Student: The site on this bacterial PhnA protein features a methionine set in a lysine-rich loop, and the binder is an antibody Fv.

Target: MEPRDASGHILQDGDSVTLAKDLKVKGMPKVLKRGETLKNIKVESDTSIECKIGKSTISVIAAFVKKKK

Starting design: VH: QVQLQQSGAELVRPGASVTLSCKASGYNINKGAVHWVKQTPVHGLEWIGTINAKYGLTAYNQKFKGKAILTAGKSSSTAYMELRSLTSEDSAVYYCTGRDDDGSYWGQGTLVTVSA VL: DVVMTQTPLSLPVSLGDQASISCRSSQSLLDDDGENLLHWYLQKPGQSPNLLIYKASNLASGVPDRFSGSGSGTDFTLKISRVEAEDLGVYFCSQNYGLLTTFGGGTKLEIK

A model of the two together, with the target as the first chain:
Amino acid sequence: MEPRDASGHILQDGDSVTLAKDLKVKGMPKVLKRGETLKNIKVESDTSIECKIGKSTISVIAAFVKKKK
Amino acid sequence: QVQLQQSGAELVRPGASVTLSCKASGYNINKGAVHWVKQTPVHGLEWIGTINAKYGLTAYNQKFKGKAILTAGKSSSTAYMELRSLTSEDSAVYYCTGRDDDGSYWGQGTLVTVSA
Amino acid sequence: DVVMTQTPLSLPVSLGDQASISCRSSQSLLDDDGENLLHWYLQKPGQSPNLLIYKASNLASGVPDRFSGSGSGTDFTLKISRVEAEDLGVYFCSQNYGLLTTFGGGTKLEIK
């Protein structure tokens, strides 16, 4: 499984990513903004990654993140 | 006039799974999030997780990761929560809720009773 | 995660009394736009929670003006100027500043 980020880079377990754009979703927590870093990701599928943030786990389509150098 | 209509009460056996539904009208679940909340006398109100299908975005309280699985039908305007491997601790009232700038909309709740 | 501490747990009143309920968060809920992401709900017996006040001080639609909210940052207060029988139930504060939405433990407003 090789999900690709917004720029086409392959994402792997342990990578850090940033949100590629503001997710314009009403009723979402304010902290989910463009440029927020998701550290130590886990590949979930061919198109999605997950990340543990405190006592929460977030999953998102890989095309909406960018691999951090 | 926003309405979140939840599926009916469930009486289920330990070890089973159940799927609860939440149908939205007047609230666009592709532009907004649907949240799920558990209510028990012991723990009060607990956020389970949140879903938006447009971005493939789910967020879970780690306590419920693996217990609850959130999905949504974009065209049916319906959010779903599957509860797996049920135990008596899963007996509760479960709410779906949505929010916009100056409002909060709650479903009527679904009672789940897990009994042998 | 943001811990919400609500006091008192139970608030016995006589009809017509003023009531005051406190909510404290473990971190500031004030966002970059100057909004406090703290909300108040009332749950009457047998009902789902209903929004009373959003963003600390704004009355939700249809809520009587005997309800008011105040506070900023970490300390917030809900006040009822003259308690009526329809105001009885359990009051919750909640925050949606963090990724993990959290609720206060509730305050039961009841007739003494």

How should I read what follows?

Tutor: Every structure and binding effect here is computed, not measured. Numbering runs sequentially along each chain. Binder residues carry VH or VL; the others are the target's. Each design is compared with the best so far, the incumbent.

Student: True or false: VH G32Y/G56F weakens binding.

Tutor: True, as predicted, and no reliable pose emerges. VH Gly32 lies beside Val25 and Lys26, and VH Gly56 beside the Ser59–Ile61 strand. Aromatic rings may not fit these gaps.

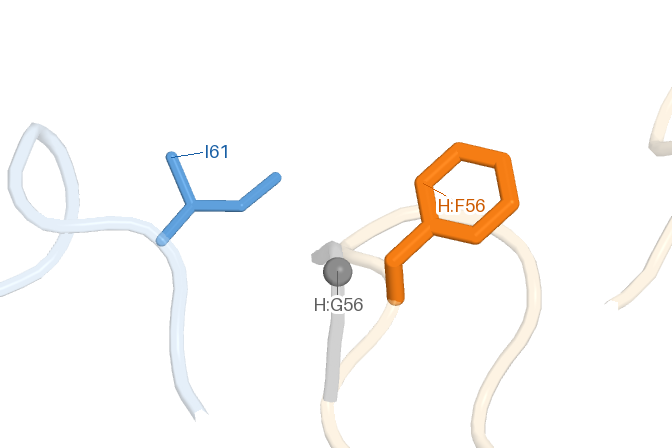
VH G56F near Ile61, with old side chains gray, new ones orange and target residues blue. Only one of the repeated predictions is pictured each time, with dashes for its possible hydrogen bonds; the text counts only contacts that most of the models share.

Student: Does VH T58I with VL Y97W improve or spoil binding?

Tutor: Neither, by prediction. VH Ile58 keeps the backbone hydrogen bond to Ser59, which needs no particular side chain. VL Trp97, like the tyrosine, only grazes Pro29 and Lys30.

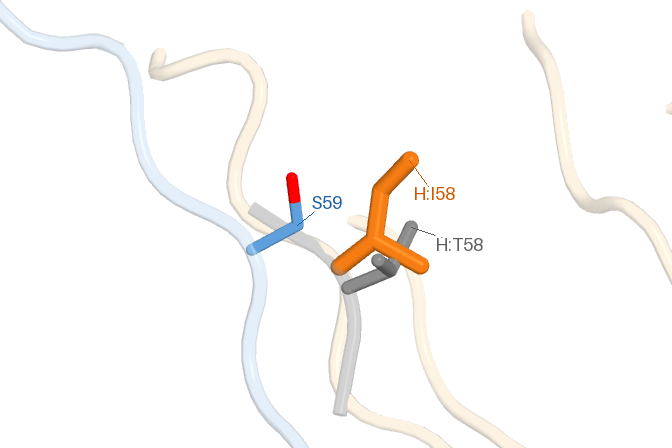
VH T58I beside Ser59.

Student: What consequence does VH R99M with VL L37M have?

Tutor: Predicted binding is essentially unchanged. Either residue at VH 99 just brushes Lys26 and Gly27. VL Met37 gives up the leucine's contact with Lys30, apparently cheaply.

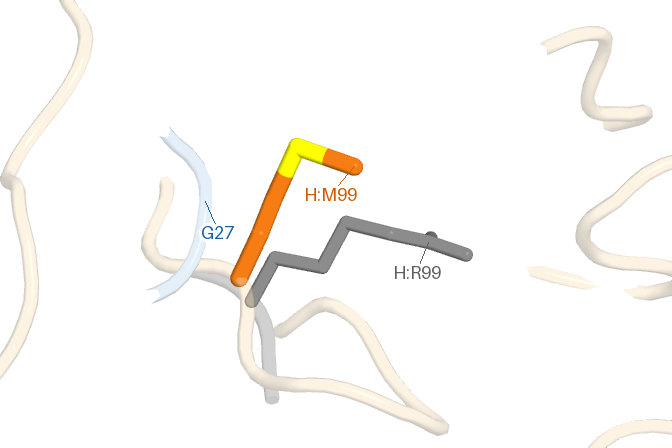
VH R99M near Gly27.

Student: After VH G32K/N52D/Y55L with VL G98S, how well does it bind?

Tutor: Probably far less well, with no trustworthy pose. In the incumbent, VH Tyr55 rests on Leu23, Val25 and Phe64, and VH Asn52 on Val25. Shrinking the ring and placing charge beside valine could both hurt, but four mutations share the blame.

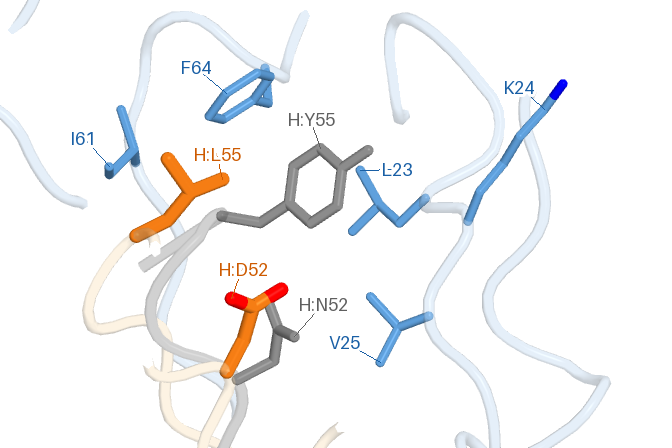
VH Y55L/N52D, laid onto the incumbent's pose, with Leu23, Val25 and Phe64.

Student: What's the verdict on VH Y55R with VL L100Y?

Tutor: Strongly unfavorable in the prediction, and the pose is uncertain. Arginine seems ill suited to the tyrosine's greasy patch among lysines, though VL Tyr100 might also crowd Lys55 and Ser56.

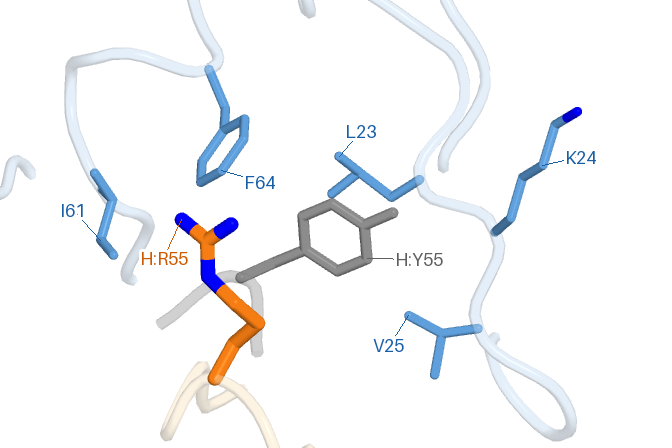
VH Y55R, laid onto the incumbent's pose, with Leu23, Val25 and Phe64.

Student: Does VL G98S/L100M reduce the hold on the target?

Tutor: No, the predicted hold is firmer, and this becomes the incumbent. VL Met100 packs against Lys55, which leucine hardly reached; its flexible chain plausibly suits the lysine's hydrocarbon stem. VL Ser98 only skims Pro29, though neither mutation is tested alone.

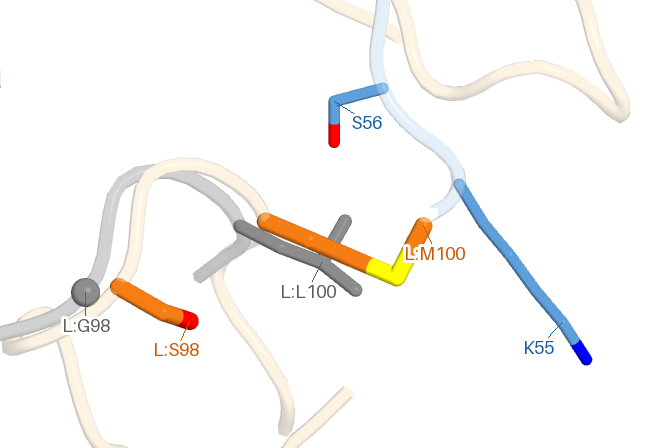
VL L100M/G98S with Lys55 and Ser56.

Student: True or false: VH L57Y with VL L99I weakens binding.

Tutor: True, and greatly, by prediction. VH Leu57 sits against Met28 and Ile58, and VL Leu99 against Pro29, Ile53 and Ser56. Two hydrophobic contacts change shape together, but without a dependable pose I cannot fault either individually.

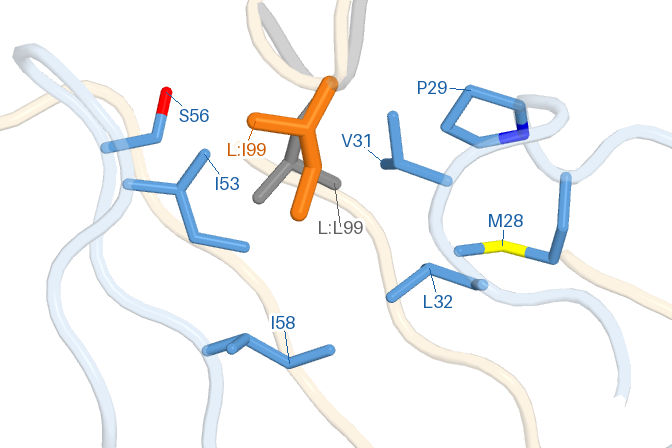
VL L99I, laid onto the incumbent's pose, with Pro29, Ile53 and Ser56.

Student: Does VH K31G with VL S98F help or harm?

Tutor: Neither, in the model, so the incumbent stays. Glycine preserves the backbone bond from VH 31 to Lys26, and VL Phe98 makes only glancing contact. VL Asn96 and VL Tyr97 gain backbone bonds to Lys30, while VL Leu99 leaves Pro29, perhaps an even trade.

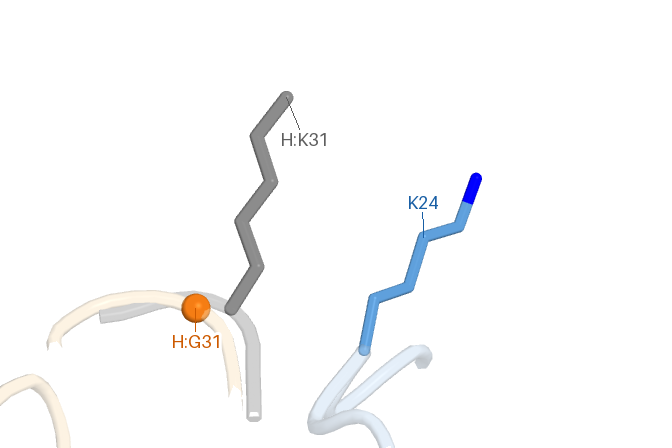
VH K31G near Lys24.

Student: What follows from VH N52W/Y55V with VL D32Y/M100Q?

Tutor: Predicted binding becomes weaker. VH Trp52 reaches Met28 and Pro29, but VH Val55 loses Phe64 and the backbone bond to Ile61. VL Tyr32 forfeits a salt bridge to Lys30, and VL Gln100 loosens from Lys55. VH Ala33 and VH His35 also lose their bonds to Lys26 and Gly27, possibly because tryptophan displaces that loop.

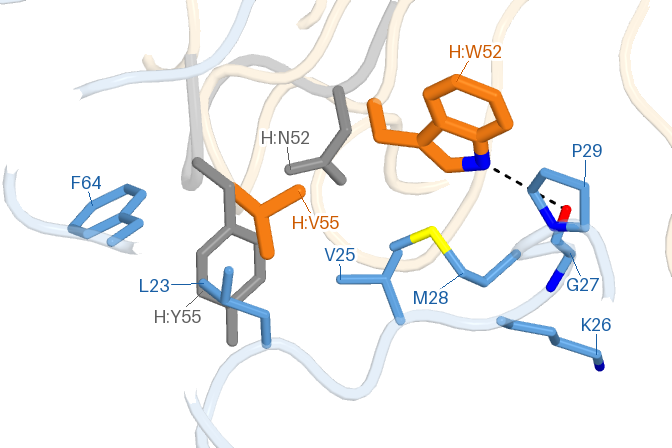
VH Y55V/N52W with Leu23, Val25, Met28, Pro29 and Phe64.

Student: How well does it bind after VL D31Y/L99Y?

Tutor: Probably much less well; no pose is convincing. VL Asp31 hardly contacts Lys30 in the incumbent, so I suspect tyrosine overfills the space VL Leu99 occupies between Pro29 and Ile53.

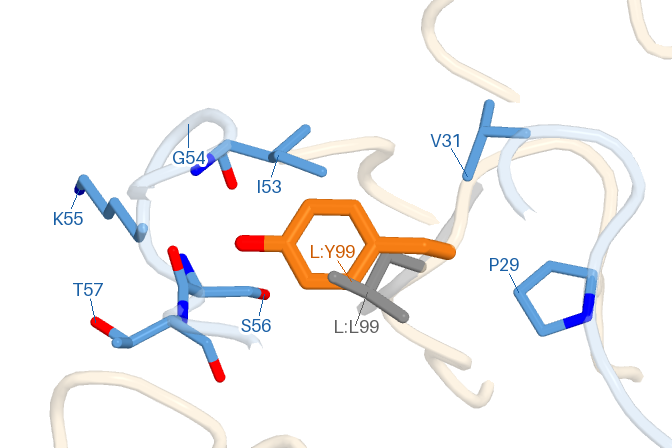
VL L99Y, laid onto the incumbent's pose, with Pro29, Ile53 and Ser56.

Student: And the verdict on VH A33D/L57F with VL D31L/Y97R?

Tutor: Very unfavorable, as computed, with no reliable pose. VH Asp33 would put charge where alanine touches Met28, and VL Arg97 would approach the like-charged Lys30. Either might be costly; the other two mutations cannot be judged separately.

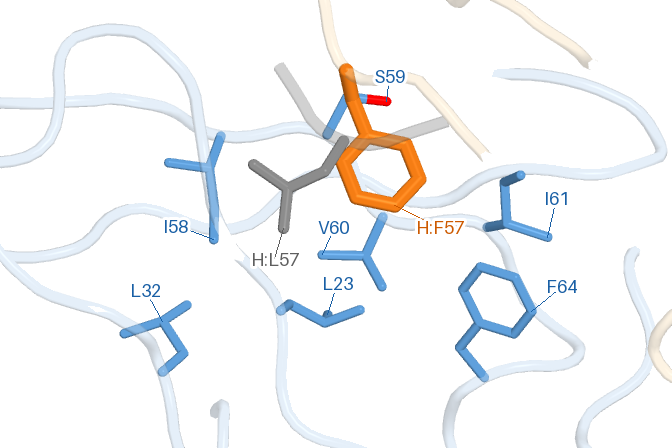
VH L57F with Leu32, Ile58 and Val60.

Student: Does VH A33P/G56P reduce the hold?

Tutor: Yes, the predicted hold drops sharply. The prolines touch Val25 and Ile61, but proline has no backbone NH to donate. The bonds from VH 31 and VH 33 to Lys26 vanish, as does that from VH His35 to Gly27. New packing apparently cannot replace them.

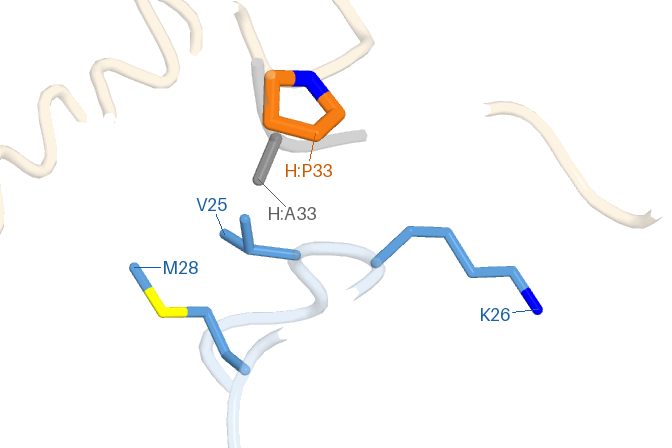
VH A33P with Val25, Lys26 and Met28.

Student: True or false: VH K31D/G32S/N52A with VL L99I weakens binding.

Tutor: False; predicted binding strengthens, giving a new incumbent. VL Ile99 trades Pro29 for Val31, Leu32 and Ile58, while keeping Ile53 and Ser56. VH Asp31 retains the Lys26 backbone bond, and its charge should suit this basic loop. VH Ser32 and VH Ala52 touch only lightly, and VH Tyr55 gains a bond to the Lys24 backbone. The same isoleucine appears in an earlier losing design, so its companions evidently matter.

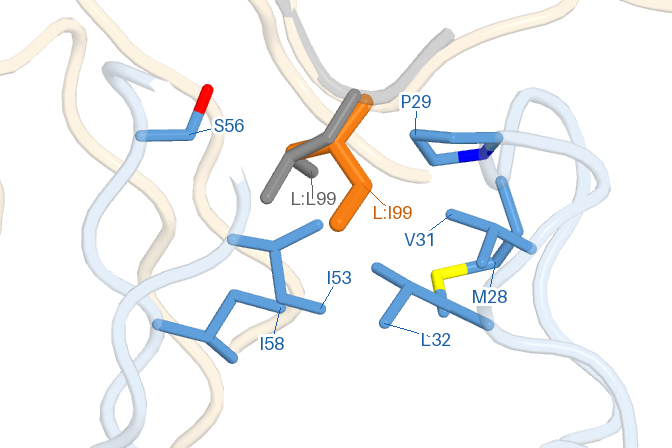
VL L99I with Val31, Leu32, Ile53, Ser56 and Ile58.

Student: Does VL D31W/Y97A improve or spoil binding?

Tutor: It is predicted to do neither. VL Trp31 lies against Lys30, and VL Ala97 loses only a faint touch on Val31. Both positions seem tolerant.

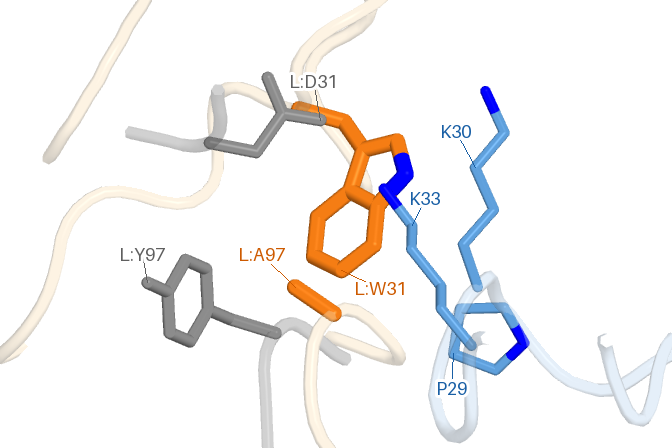
VL D31W/Y97A with Pro29, Lys30 and Lys33.

Student: What do VH D31N/Y55S/L57G and VL I99L do?

Tutor: Predicted binding becomes far weaker, with no credible pose. Serine and glycine remove most of what covers Leu23, Val25, Phe64, Met28 and Val60. That is my likeliest explanation, though undoing VL Ile99 and neutralizing VH Asp31 may contribute.

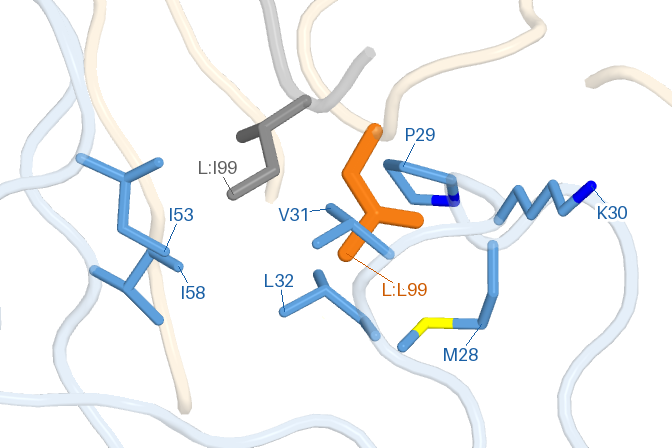
VL I99L, laid onto the incumbent's pose, with Val31, Leu32, Ile53 and Ile58.

Student: After VH G56S/L57Y, how well does it bind?

Tutor: Probably better, and it takes over as incumbent. VH Tyr57 keeps Met28 and Val60 and adds Leu32 and Ile58, while VH Ser56 settles against Ile61. VH Lys65 also regains a salt bridge to Glu50. This tyrosine appears in a losing design too; perhaps the altered residues nearby now accommodate its ring.

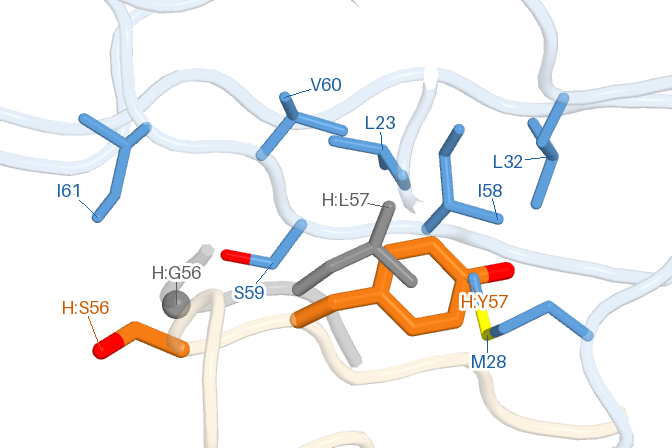
VH L57Y/G56S with Met28, Leu32, Ile58, Val60 and Ile61.

Student: Which design is best overall?

Tutor: That last one, carrying VH K31D/G32S/N52A/G56S/L57Y and VL G98S/L99I/L100M. Its predicted binding is far better than the start's, and its modelled interface is confident.

Final design: VH: QVQLQQSGAELVRPGASVTLSCKASGYNINDSAVHWVKQTPVHGLEWIGTIAAKYSYTAYNQKFKGKAILTAGKSSSTAYMELRSLTSEDSAVYYCTGRDDDGSYWGQGTLVTVSA VL: DVVMTQTPLSLPVSLGDQASISCRSSQSLLDDDGENLLHWYLQKPGQSPNLLIYKASNLASGVPDRFSGSGSGTDFTLKISRVEAEDLGVYFCSQNYSIMTTFGGGTKLEIK

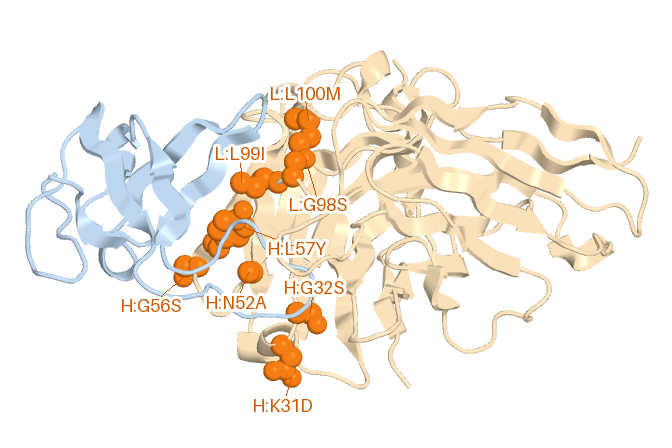
The final complex, target pale blue and binder pale orange, with mutated side chains as orange spheres.

Student: So what does this target want?

Tutor: The predictions favor hydrophobic coverage framed by hydrogen bonds: tyrosine at VH 55 over Leu23, Val25 and Phe64, tyrosine at VH 57 over Met28, Leu32, Ile58 and Val60, isoleucine at VL 99 against Val31 and Ile53, and methionine at VL 100 along Lys55. They keep VH 31, 33 and 35 bonded to the backbone of Lys26 and Gly27, and VH 58, 60 and 62 paired with Ser59, Thr57 and Lys55. Acidic VL residues meet Lys30 and Lys33.

They favor small residues at VH 32, 33, 52 and 56. They argue against proline or charge at VH 33, replacing VH Tyr55, stripping VH 57, and a ring at VL 99. Since these mutations all come in groups, each preference is an inference.